Mutating a minibinder against a Vibrio DUF3617 protein

The target is a DUF3617 family protein from the Vibrio harveyi group, possibly a single domain of it.

Target sequence: MFKKTCILVSMIALSSSVYASGFENQRSPSIEYGSLVVARTFQNLNGQVNIGIQAINDECKGFSSQPMPVPSLEVNGVMVKHYGQCMMEGIRMDFPATDKGIEYVKKEFLGRAKVIYKQGDFKATFDTSGYSDAAKEAENEGSGI

Starting design, 89 residues: MKIKFERQGDDFYVAKIEKSGGYSSGAPLQRRPDHLTARVIVLKDRRFADAIVRLPKPFDFDSEEDKEELREKLEEAVEELREELEELE

A model of the two together, with the target as the first chain:
Amino acid sequence: MFKKTCILVSMIALSSSVYASGFENQRSPSIEYGSLVVARTFQNLNGQVNIGIQAINDECKGFSSQPMPVPSLEVNGVMVKHYGQCMMEGIRMDFPATDKGIEYVKKEFLGRAKVIYKQGDFKATFDTSGYSDAAKEAENEGSGI
Amino acid sequence: MKIKFERQGDDFYVAKIEKSGGYSSGAPLQRRPDHLTARVIVLKDRRFADAIVRLPKPFDFDSEEDKEELREKLEEAVEELREELEELE
């Protein structure tokens, strides 16, 4: 008769599941693109918490010296003006350009289970769980405390 | 590793980090009156990770001492981020 003790122990060890969803380390991966396109909180130059879409982008050949106006993104059905900036070679971040846009997008991440970005054929959906902690982390980026 | 600090515009500085082992790395810098932050980004293939490095003191880009302190923290952050990306492979 064969002993099954090793099999049962292995099955117990496999019972744990880790679900990655929403914000972790200030980033929420998109459902459509995973880590290639993420939403991330940051503190802007005015000390405000903002939310950027940070993505792989081959057109970025280096750093941009300043943000530039870029095509608007539709965020949960509302067109929001954006700036874009090359964060380094191969990485771009787009973010709301106006105070009204910043506040609208922050309200959507705080109040909705998901936020959907659209532009032409581009669509990226972000789970918002953990946003409050991610926003607090961004708020603390400039703090001395 | 080789890290160069460059001015890219009015009050805009970056840390350019030497490419190595298929990694590209860089860090936009934000200087505020009482601290400096750097958003360190590491990219390999189609994956990236980033972290915030913070110096809780005024930063002078003409100070070699300040730059060396920042360089050390950036090197530590880059190494940690590279390890993070290796674990995701």

The binder lays its strands against the target. Its V14 and P28 rest on target F63, while I41, L43 and F48 cover a hydrophobic patch around target I91. Nearby, binder D50 pairs with target R27 and R40. All structures and binding outcomes here are computational estimates, and none has been measured. Mutations always refer to the binder, and each variant is made from, and compared with, the best design so far.

Variant 1. S25I and A27V change strand residues that graze target M88 and F63, respectively, and L43D replaces a leucine packed on target I91. The variant ranks lower, with no reliable bound pose. A carboxylate against a hydrophobic patch is a plausible cause, though the mutations are not separated.

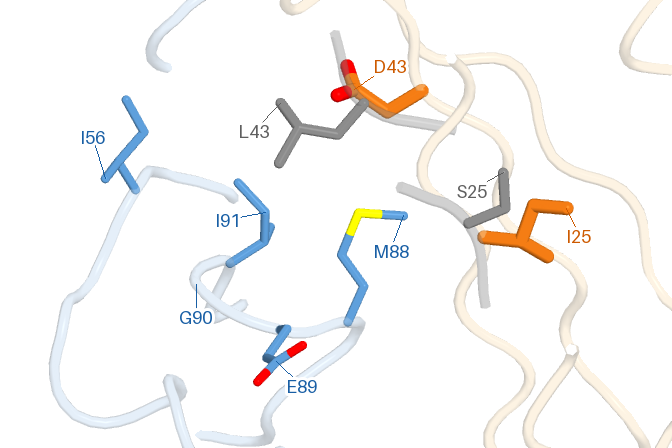
L43D and S25I near target I56, M88 and I91, with old side chains gray, new ones orange and target residues blue. Each close-up shows one of several predicted models, with close polar atoms joined by dashes; the text follows the consensus of the predictions, so the two can differ.

Variant 2. F12K replaces a loop phenylalanine lying on target S64 and S65. Predicted binding is about the same, and the mutation is not kept. The lysine still touches S65, suggesting that this polar edge does not require a phenyl ring.

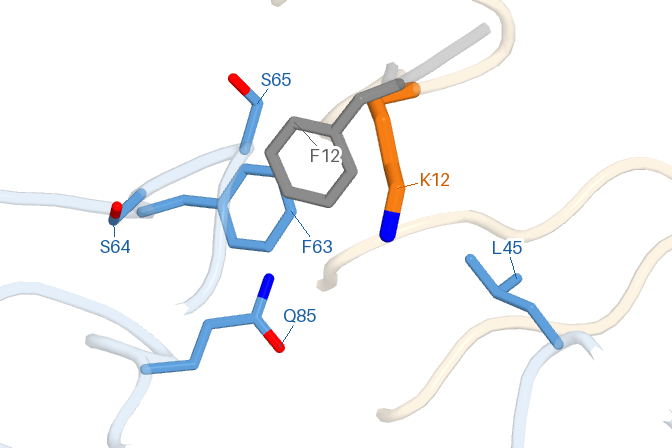
F12K with target F63, S64 and S65.

Variant 3. G26P alters a glycine skimming target F63 and M88. D50E lengthens the aspartate that salt-bridges target R27 and R40 and hydrogen-bonds to target Q54, and E84A removes a helix glutamate also paired with R27. The result is a large predicted loss, and no dependable pose emerges. Proline may distort the strand, or both acidic contacts may suffer.

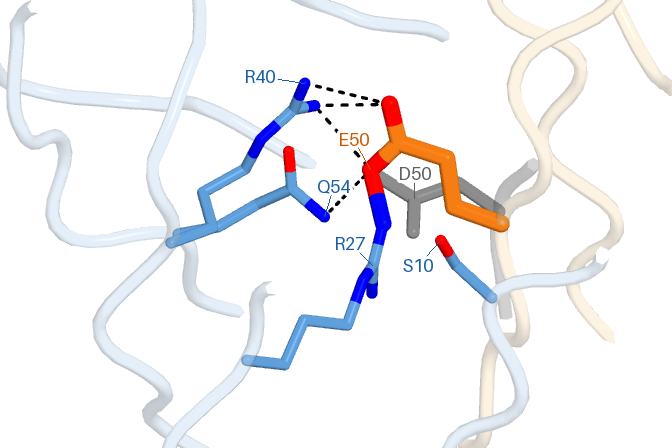
D50E with target R27, R40 and Q54.

Variant 4. S24P, L43E and I52V change residues that brush target M88, pack on target I91 and pack on target E141, respectively. This is expected to be a much weaker binder, and its placement is uncertain. As in variant 1, an acid may be unwelcome at position 43, but the strand proline is also suspect.

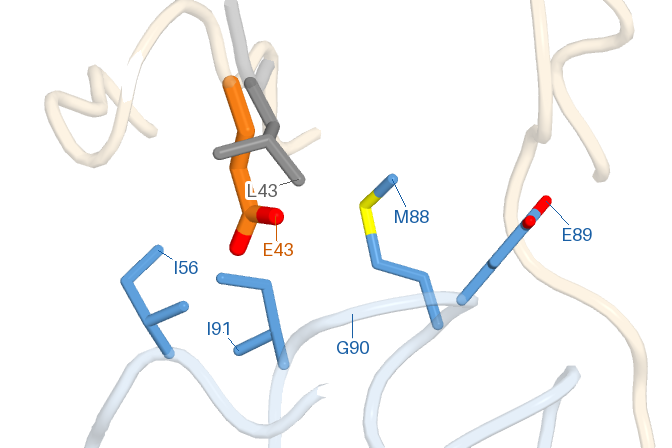
L43E, overlaid on the earlier design's pose, with target I56, M88 and I91.

Variant 5. F12T shrinks the residue on target S64 and S65, F48L removes the ring against target V38, Q54, I56 and I91, and R54Q replaces an arginine hydrogen-bonded to the backbone of target S143. Together they are expected to reduce affinity, leaving no trustworthy pose. Since position 12 tolerates lysine, the other mutations seem likelier causes.

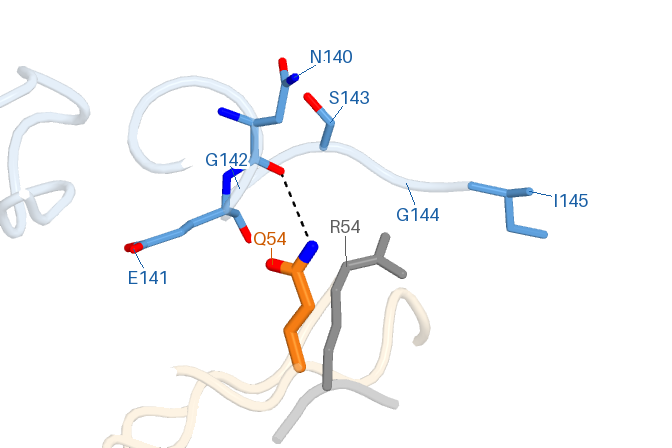
R54Q with target N140 through I145.

Variant 6. G9Y puts a large ring on a loop glycine that only just reaches target S65. The design ranks far lower and has no convincing pose. That faint contact does not explain the loss; the loop may need glycine's backbone freedom or small size.

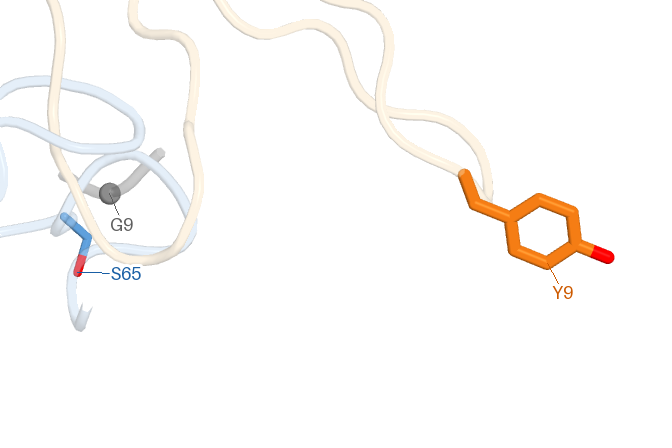
G9Y, overlaid on the earlier design's pose, with target S65.

Variant 7. D50W replaces the aspartate held among target R27, R40 and Q54. The variant is predicted to bind much more weakly, with no settled pose. This single mutation isolates position 50: tryptophan cannot form the salt bridges and probably crowds the polar site.

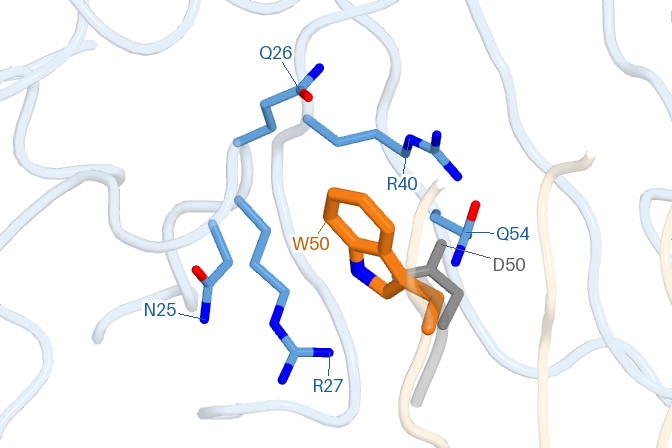
D50W with target R27, R40 and Q54.

Variant 8. G9T changes the glycine near target S65, D50K reverses the charge facing target R27 and R40, and R54N shortens the arginine reaching target S143. A large predicted loss follows, without a reliable pose. Lysine would likely repel the arginines, although the glycine replacement could also contribute.

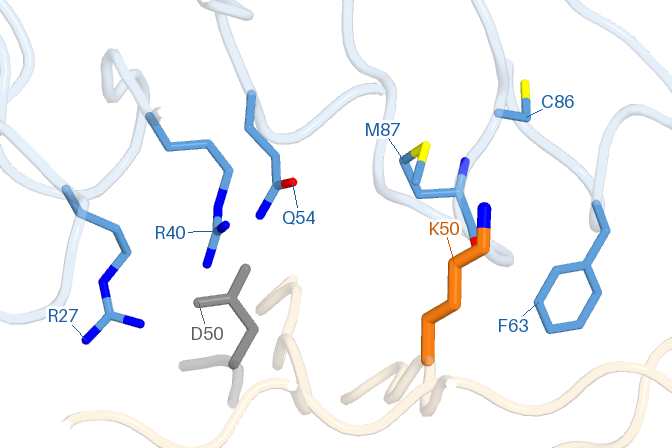
D50K, overlaid on the earlier design's pose, with target R27, R40 and Q54.

Variant 9. V14P replaces a strand valine on target F63, S25N changes a serine grazing target M88, and D50N neutralizes the partner of target R27 and R40. The variant ranks far lower, and its pose is unresolved. Asparagine keeps aspartate's size, so the missing charge may matter, but proline could equally disrupt the strand.

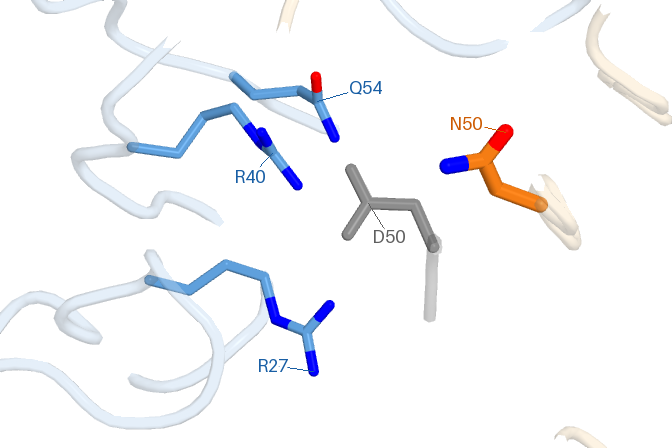
D50N, overlaid on the earlier design's pose, with target R27, R40 and Q54.

Variant 10. R39H replaces a strand arginine that salt-bridges target E141 but lies close to the like-charged target R40. The ranking is essentially unchanged, so the starting design stays. Histidine packs on R40 and gives up the salt bridge, so reduced repulsion may offset lost attraction.

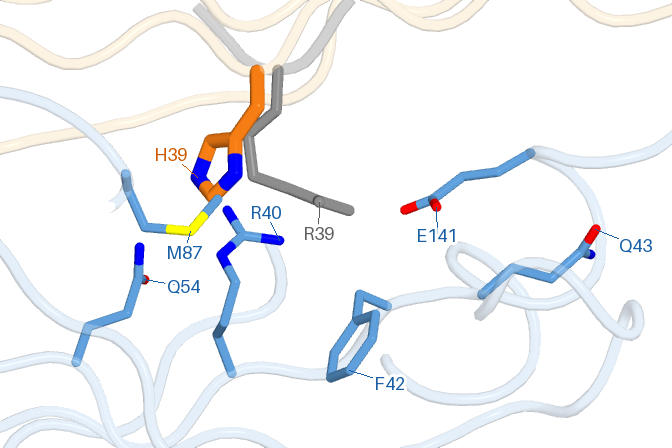
R39H with target R40 and E141.

Variant 11. I41L reshapes a strand residue packed on target M87, M88 and I91. It brings a predicted gain and is carried forward. Leucine touches the same residues, and binder R39 now also packs on target F42. The contacts say little about the cause; leucine's branching may simply fit this patch better.

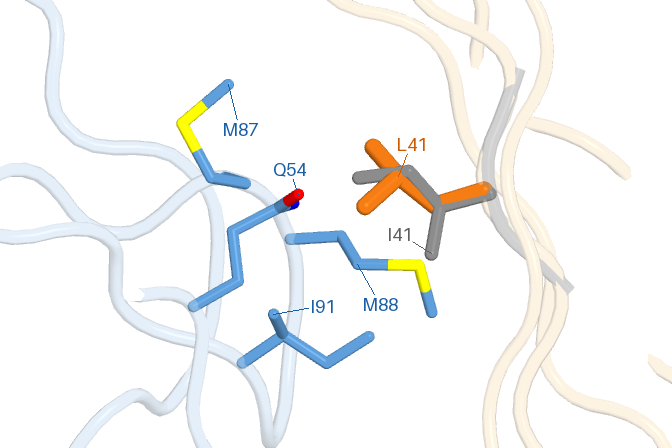
I41L with target M87, M88 and I91.

Variant 12. R46K changes a loop arginine skimming target L36 and I56, R54M replaces an arginine now resting on target E141 and G142, and E80D shortens a helix residue with no steady target contact. The combination is expected to be a weaker binder and is dropped. K46 keeps the faint contacts, while M54 packs on target E141 and G144. Losing a positive, hydrogen-bonding group beside E141 may be the cost.

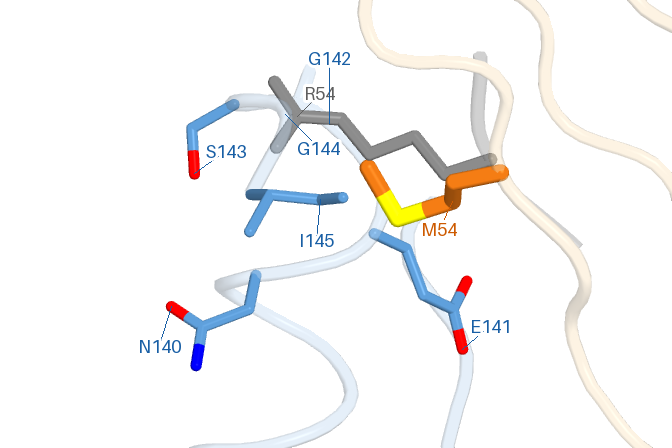
R54M with target E141, G142 and G144.

Variant 13. P28S replaces the proline packed on target F63 and M87. This is a predicted loss and is not kept. Serine hardly reaches M87 and leaves F63, as does binder K16. The proline ring probably supplies nonpolar surface that serine cannot.

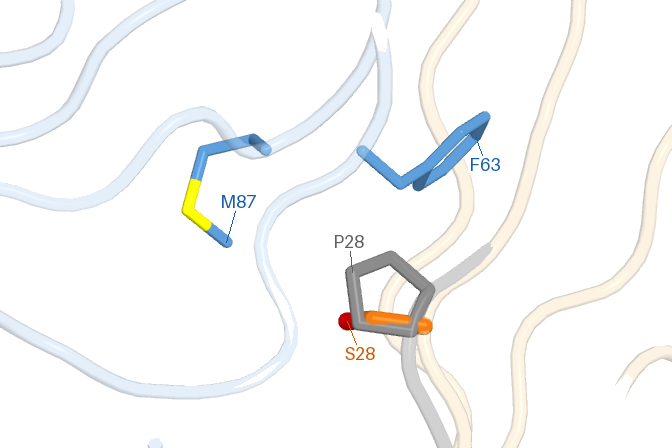
P28S with target F63 and M87.

Variant 14. S24K changes the serine brushing target M88, R39H again replaces the arginine near target R40, F42 and E141, and A51K alters a residue with no steady target contact. The variant is predicted to bind more tightly and becomes the best design so far. K24 salt-bridges target E89, H39 hydrogen-bonds to target Q54 and packs on target M87, and K51 only grazes target R40. R39H alone made little difference earlier, so the new salt bridge is an appealing explanation, though not an isolated one.

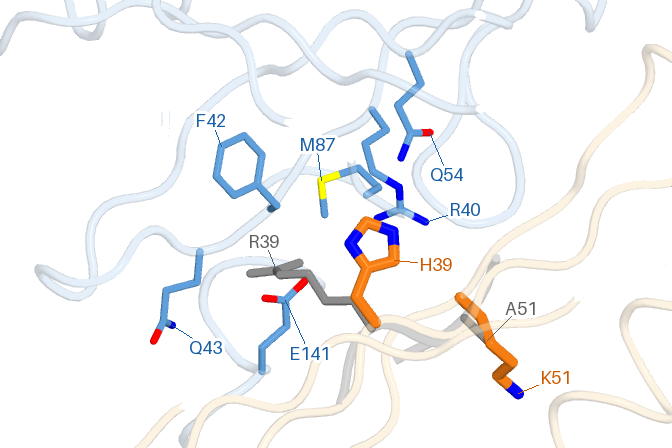
R39H and A51K with target R40, Q54 and M87.

Variant 15. F12Y adds a hydroxyl to the loop phenylalanine, which now lies on target L45. It is expected to enhance affinity and is retained. Tyrosine packs on target S65 and hydrogen-bonds to target Q85, while binder K16 regains target F63 and binder L43 reaches target M88. A ring with a polar tip seems to suit this edge.

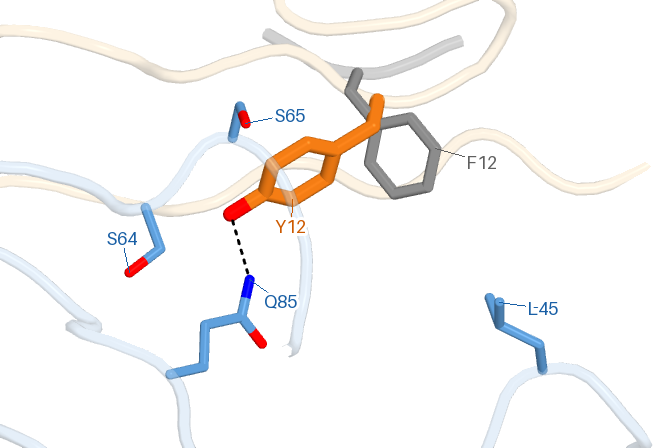
F12Y with target L45, S65 and Q85.

Variant 16. F48Y modifies the ring on target Q54, I56 and I91, I52D replaces the isoleucine against target E141, and P56N changes a loop proline with no steady target contact. The variant ranks higher, and all three mutations are kept. Y48 preserves the packing, adds target L36, and hydrogen-bonds to the side chain and backbone of target Q54. D52 takes over the salt bridge to target R40 from D50, H39 shifts its hydrogen bond to R40, and N56 just brushes target I145. The new polar pairings probably help, but their shares are unknown.

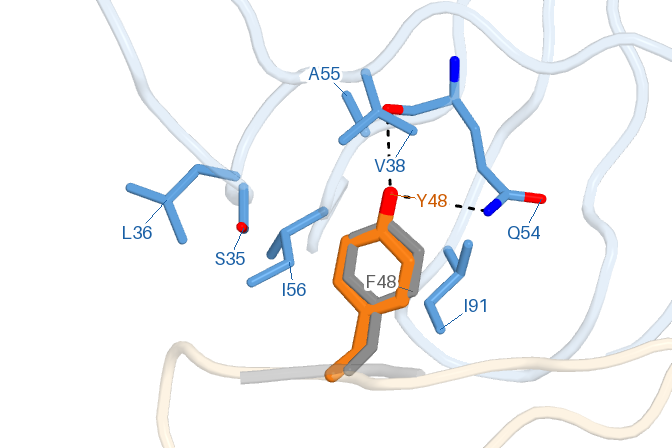
F48Y with target L36, Q54, I56 and I91.

Variant 16 is the best design overall. It carries F12Y, S24K, R39H, I41L, F48Y, A51K, I52D and P56N, has a confidently modelled interface, and ranks far higher than the start.

Final design: MKIKFERQGDDYYVAKIEKSGGYKSGAPLQRRPDHLTAHVLVLKDRRYADKDVRLNKPFDFDSEEDKEELREKLEEAVEELREELEELE

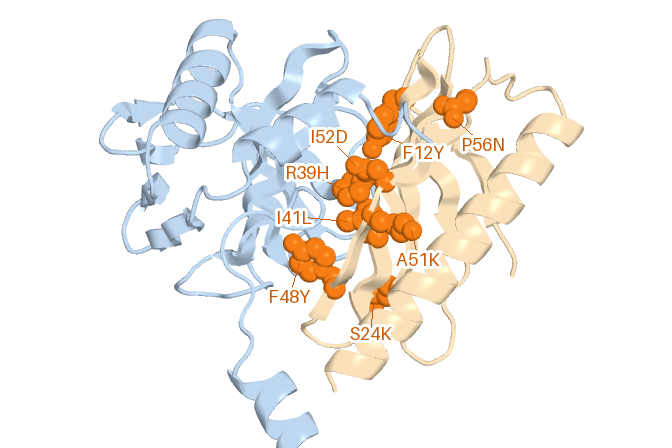
The final complex, with the target pale blue, the binder pale orange and side chains that differ from the start as orange spheres.

The predictions favor nonpolar cover for target F63, M87, M88, I91 and I56, supplied by binder V14, P28, L41, L43 and the Y48 ring. Around that core they favor matched polar groups: aspartates at binder positions 50 and 52 for target R27 and R40, lysine at 24 for target E89, tyrosine at 48 for target Q54, and arginine at 54 for the backbone around target E141. Tyrosine is also preferred at binder position 12, although its hydrogen bond to target Q85 does not persist in the final model.

The clearest changes to avoid are tryptophan at binder position 50, tyrosine at 9 and serine at 28. Other replacements of D50 or R54, acids at 43 and new strand prolines also accompany predicted losses, but only in combinations, so those warnings are less certain.